The target is an RNA polymerase sigma factor of the sigma-70 family from Oscillospiraceae, possibly a single domain of it.

Target sequence: MEPITKERLHKYIFIRREVENHLERLTRMKNQALIPARRDGDGSKHTTGSSDRMADAIIKRLIYEDETADKIEANLDEMDCIRGAIDSLDDPMEREVLRLRYIDGSGYRHMPWKDVAVRLYGDDDEAQLRAVLRIHGRALQHIREVKA

Starting minibinder: HLSPEERRRIEEEVAAKLEEIGELLARIAEVLAQRPLSPEQRNRLIALDWDLLPVIYDIEDARDEPPSPGLREILDRAEAIIAEAEQ

All structures and effects on binding here are computed, so they are presumably reasonable guesses rather than measurements.

## Candidate 1

The binder changes p.Leu25Val + p.Arg27Pro are predicted to destabilize the complex severely, leaving no reliable placement. In the first helix, Leu25 rests against target Arg130 and Arg134, while Arg27 grazes target Gln141. Valine has less reach, and proline may disrupt the helix. The starting design remains the template, the best design so far, on which each candidate is built.

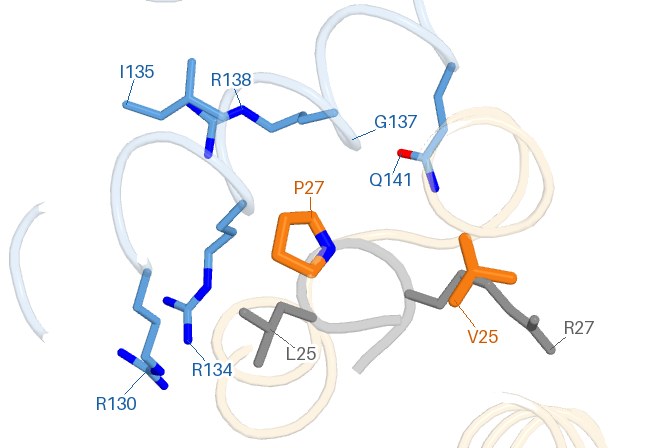
p.Leu25Val + p.Arg27Pro, overlaid on the template's pose near target Arg130, Arg134 and Gln141, with old side chains gray, new ones orange and target residues blue. In every panel, a dashed line is a polar contact in that particular model; the text goes by what most predictions agree on, which may be fewer bonds.

## Candidate 2

p.Glu11Leu + p.Leu25Ile is predicted to be very harmful, and the binding mode becomes uncertain. Leucine cannot keep the salt bridge from Glu11, in the first helix, to target Arg109. Isoleucine branches nearer the backbone than Leu25 and may fit the target's arginines less well. The template stays.

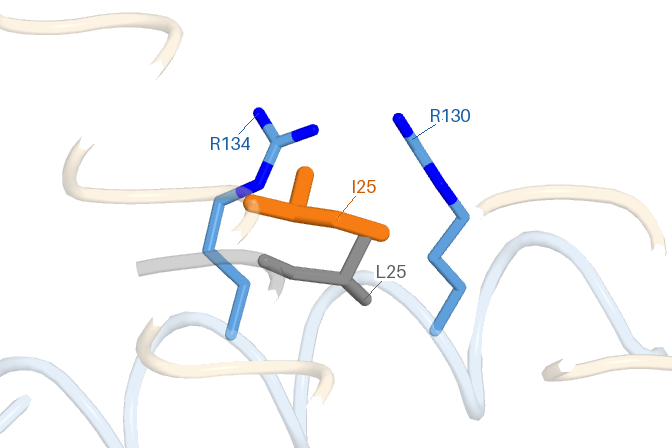
p.Leu25Ile, overlaid on the template's pose beside target Arg130 and Arg134.

## Candidate 3

With p.Leu53Gln + p.Arg63Glu, the complex is predicted to be greatly destabilized, with no dependable arrangement. Leu53, in the second helix, lies against target Glu126 and Arg130, where polar glutamine may pack poorly. Removing the loop residue Arg63 should ease repulsion from target Lys114, so suspicion falls more on position 53. Neither change is kept.

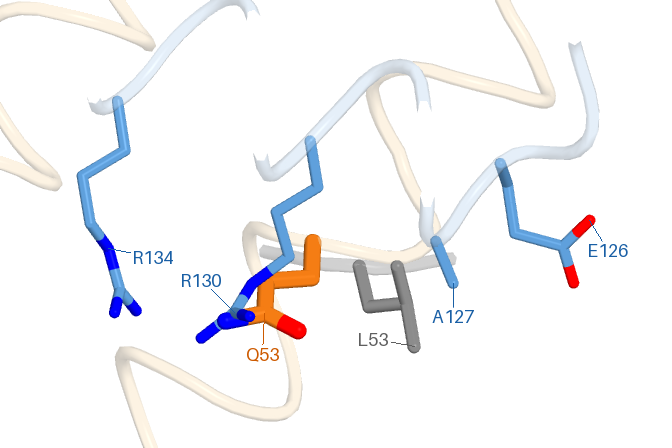
p.Leu53Gln, overlaid on the template's pose near target Glu126 and Arg130.

## Candidate 4

p.Gly22Thr + p.Ala26Trp is predicted to be highly harmful, and no convincing docking emerges. In the first helix, Gly22 skims target Leu133, Arg134 and Gly137, while Ala26 sits against target Gly137 and Arg138. Small residues let helices approach closely, so the added bulk probably holds them apart. The template is unchanged.

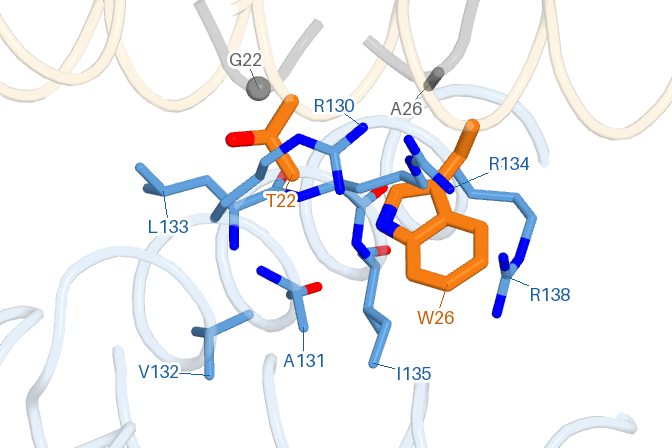
p.Gly22Thr + p.Ala26Trp, overlaid on the template's pose near target Leu133, Arg134 and Arg138.

## Candidate 5

The pair p.Leu53Trp + p.Tyr57Asp is predicted to destabilize the complex sharply, leaving the binder's position unresolved. Both original residues contact target Glu126 from the second helix. Tryptophan may be too large for leucine's space, and aspartate would bring a negative charge toward that glutamate. Both are dropped.

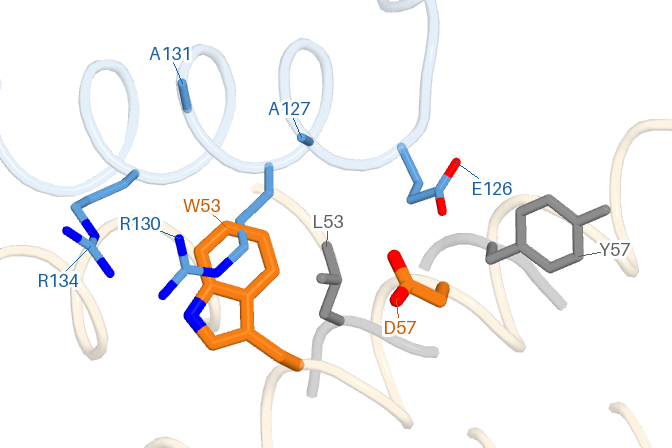
p.Leu53Trp + p.Tyr57Asp, overlaid on the template's pose near target Glu126 and Arg130.

## Candidate 6

p.Ala15Ser + p.Asp49Glu is predicted to be very harmful, with no trustworthy placement. Ala15, in the first helix, lightly brushes target Arg101 and Trp113, and Asp49, in the second, forms a salt bridge with target Arg130. Both changes are conservative, and the contacts do not explain so large an effect. The template stands.

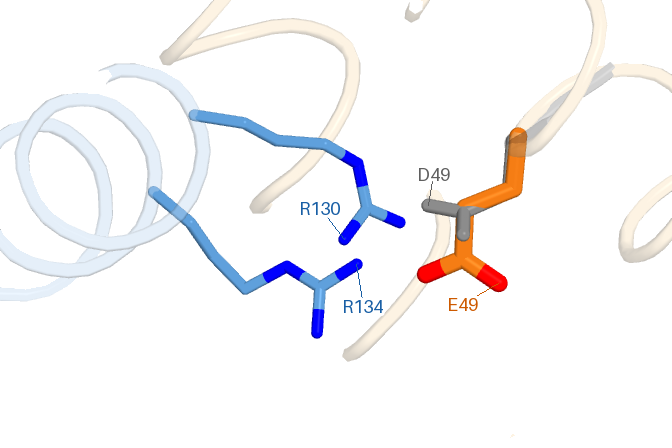
p.Asp49Glu, overlaid on the template's pose beside target Arg130 and Arg134.

## Candidate 7

For p.Arg8Glu + p.Arg63Lys, the prediction is strong destabilization and an uncertain binding mode. Arg8, early in the first helix, leans on target Arg109 despite their like charges. Glutamate would seem a better partner, and lysine preserves the charge near target Lys114, so the contacts offer no clear explanation. Neither change carries forward.

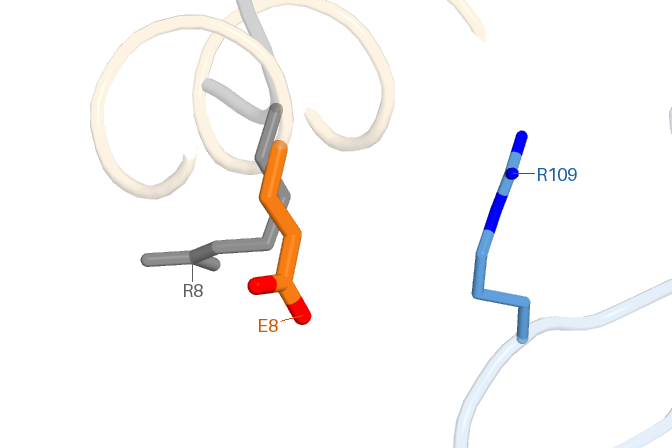
p.Arg8Glu beside target Arg109.

## Candidate 8

p.Gly22Asp + p.Asp49Trp is predicted to do major harm, and the binder finds no clear seat. Tryptophan cannot reproduce the salt bridge from Asp49 to target Arg130. Aspartate at 22 may also crowd the close approach to target Leu133 and Gly137. The template is retained.

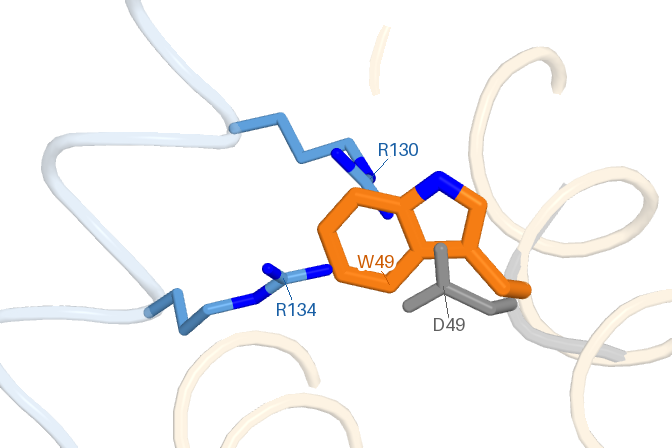
p.Asp49Trp, overlaid on the template's pose beside target Arg130 and Arg134.

## Candidate 9

Introducing p.Gly22Trp + p.Leu25Gly is predicted to destabilize the complex badly, with no credible docking. The pair puts bulk where there seems to be little room and removes the side chain that lies against target Arg130 and Arg134. Either could account for the result, and both are discarded.

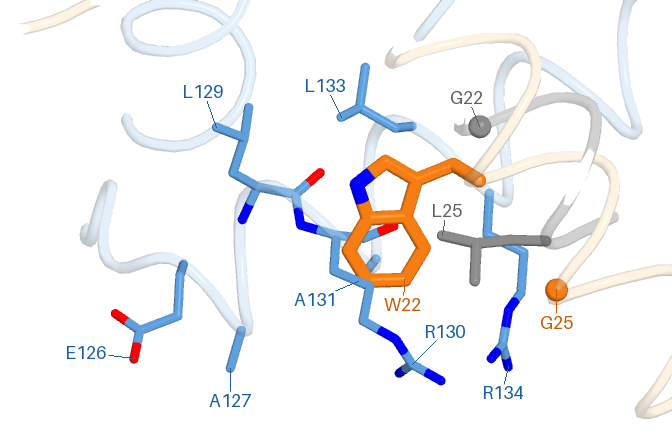
p.Gly22Trp + p.Leu25Gly, overlaid on the template's pose near target Arg130, Leu133 and Arg134.

## Candidate 10

p.Glu11Lys + p.Glu19Arg is predicted to be severely harmful, leaving the arrangement in doubt. Glu19, in the first helix, forms salt bridges with target Lys6 and Arg101, hydrogen-bonds to target Trp113 and touches target His136. Glu11 pairs with target Arg109. Reversing both charges probably turns attraction into repulsion, and the template stays.

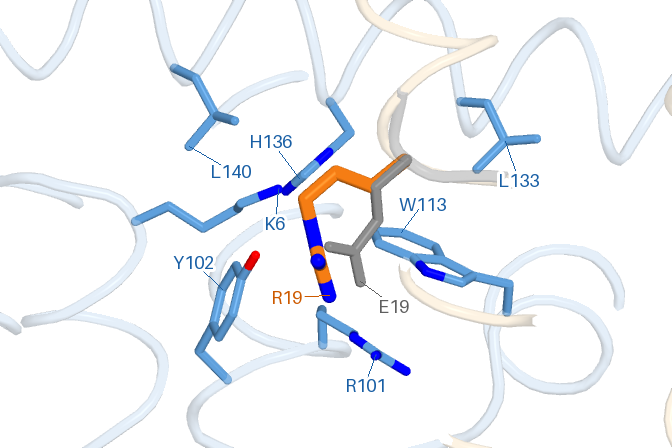
p.Glu19Arg, overlaid on the template's pose near target Lys6, Arg101, Trp113 and His136.

## Candidate 11

The combination p.Ala15Leu + p.Leu18Trp is predicted to destabilize the complex greatly, and no placement is reliable. Leu18, in the first helix, fits against the hydrophobic target residues Trp113 and Leu133. Enlarging both it and nearby Ala15 may overfill the space around that tryptophan. Neither change is adopted.

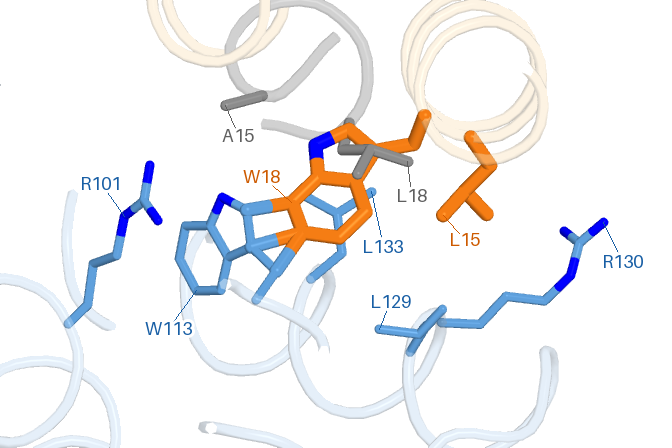
p.Ala15Leu + p.Leu18Trp near target Arg101, Trp113 and Leu133.

## Candidate 12

p.Ala15Glu + p.Tyr57His is predicted to be helpful. Where alanine made only slight contact, Glu15 forms a salt bridge with target Arg101, nestles against target Pro112 and Trp113, and hydrogen-bonds with Trp113, including its backbone. His57 keeps tyrosine's packing against target Glu126 and adds a hydrogen bond to it.

Elsewhere, binder Glu60 gains a salt bridge with target Lys114, and Glu19 now lies against target Lys6. Glu19 loses its hydrogen bond to target Trp113, and Ile56 its contact with target Leu133. The new polar pairings plausibly outweigh these losses, though neither change is tested alone. This candidate becomes the template.

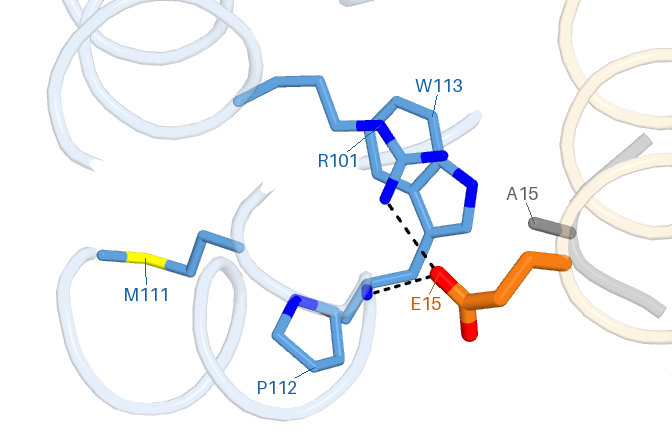
p.Ala15Glu with target Arg101, Met111, Pro112 and Trp113.

## Candidate 13

On the new template, p.Gly22Ala + p.Leu25Lys is predicted to be very harmful, with no settled binding mode. Lysine puts a positive charge where leucine meets target Arg130 and Arg134, and even a methyl group may be too much at 22. Both are set aside.

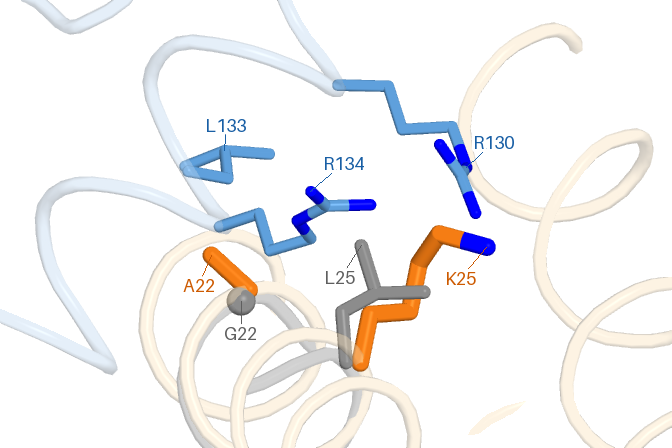
p.Gly22Ala + p.Leu25Lys, overlaid on the template's pose near target Arg130, Leu133 and Arg134.

## Candidate 14

A large destabilization is predicted for p.Glu15Leu + p.Leu25Gln, and the docking becomes unreliable. Leucine lacks the carboxylate that links Glu15 to target Arg101 and the backbone of target Trp113. Glutamine may be a poor substitute for Leu25's nonpolar packing. The template holds.

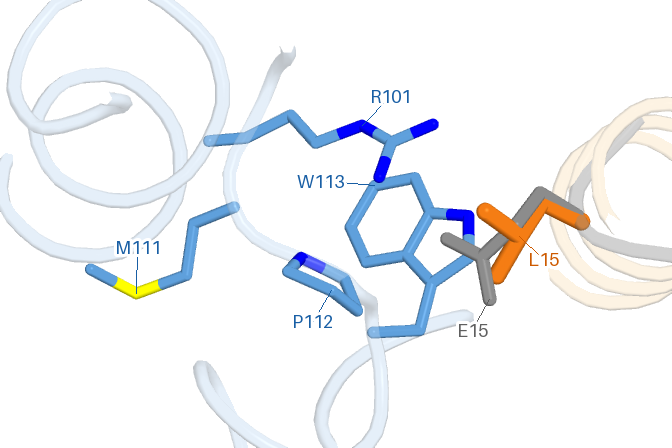
p.Glu15Leu, overlaid on the template's pose near target Arg101, Pro112 and Trp113.

## Candidate 15

p.Glu19Asp + p.Leu25Trp is predicted to be highly harmful, and the binder shifts on the target. Asp19 still touches target Trp113 but loses target His136 and the salt bridges to target Lys6 and Arg101. Trp25 keeps leucine's arginine contacts. Binder Glu30 loses its hydrogen bond to target Gln141, and Glu60 its packing against target Lys114. Aspartate may be too short, or tryptophan may displace the helix. The template stays.

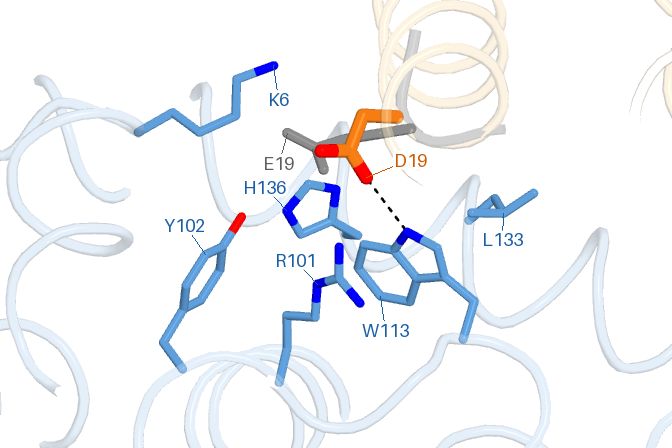
p.Glu19Asp near target Lys6, Arg101, Trp113 and His136.

## Candidate 16

p.Glu60Lys + p.Arg63Glu is predicted to stabilize the complex greatly. In the second helix, Glu60 contacted target Leu129 and formed a salt bridge with target Lys114, whereas Lys60 lies against target Leu129 and Glu126. Binder Asp61 takes over the bridge to Lys114, Ile56 gains contact with target Glu126, and Glu30 loses its hydrogen bond to target Gln141.

Neither Arg63 in the template nor Glu63 contacts the target consistently. The pair may match local charges better, but the individual contributions are unresolved. Both changes are kept.

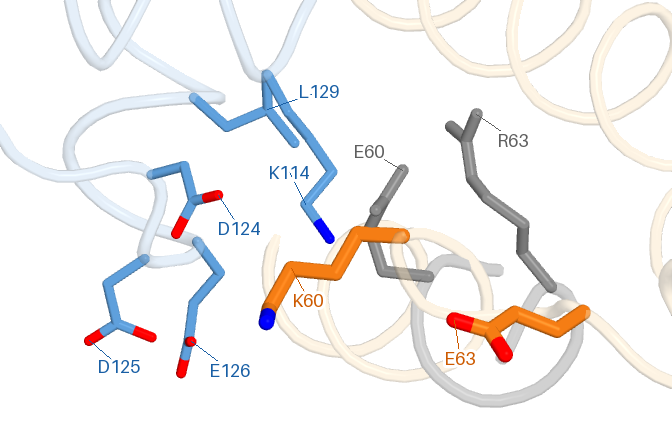
p.Glu60Lys + p.Arg63Glu near target Lys114, Glu126 and Leu129.

## What the predictions favor

The best design is candidate 16, carrying p.Ala15Glu + p.Tyr57His + p.Glu60Lys + p.Arg63Glu. It is predicted to form a much more stable complex than the starting design, with a confidently modelled interface.

Final sequence: HLSPEERRRIEEEVEAKLEEIGELLARIAEVLAQRPLSPEQRNRLIALDWDLLPVIHDIKDAEDEPPSPGLREILDRAEAIIAEAEQ

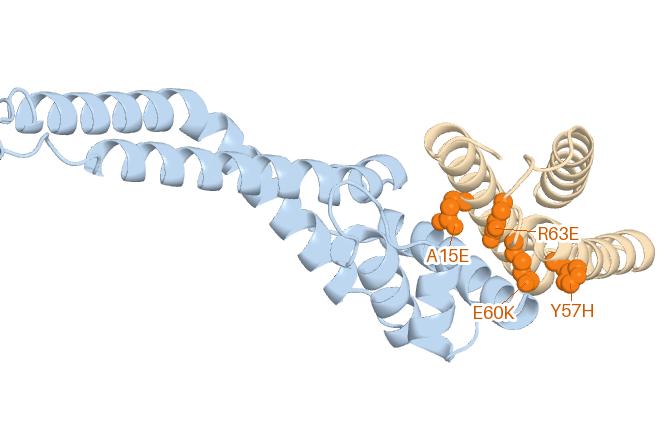
The final complex, with the target pale blue, the binder pale orange and side chains that differ from the start as orange spheres.

The predictions favor acidic binder residues facing the target's basic ones: Glu15 and Glu19 at Arg101, Glu19 and Glu23 at Lys6, Asp49 at Arg130, and Asp61 at Lys114. Near target Glu126, they favor a hydrogen-bonding histidine at 57 and lysine at 60. Medium-sized nonpolar binder residues supply the packing: Leu18 against target Trp113, Leu129 and Leu133, Leu25 against target Arg130 and Arg134, and Leu53 and Ile56 against target Glu126 and Arg130. Binder positions 22 and 26 appear best kept small.

The predictions disfavor replacing Gly22 or Leu25, adding bulk at 18, 26 or 53, and shortening Glu19 or reversing its charge. All changes were made in pairs, so these single-position preferences remain inferences.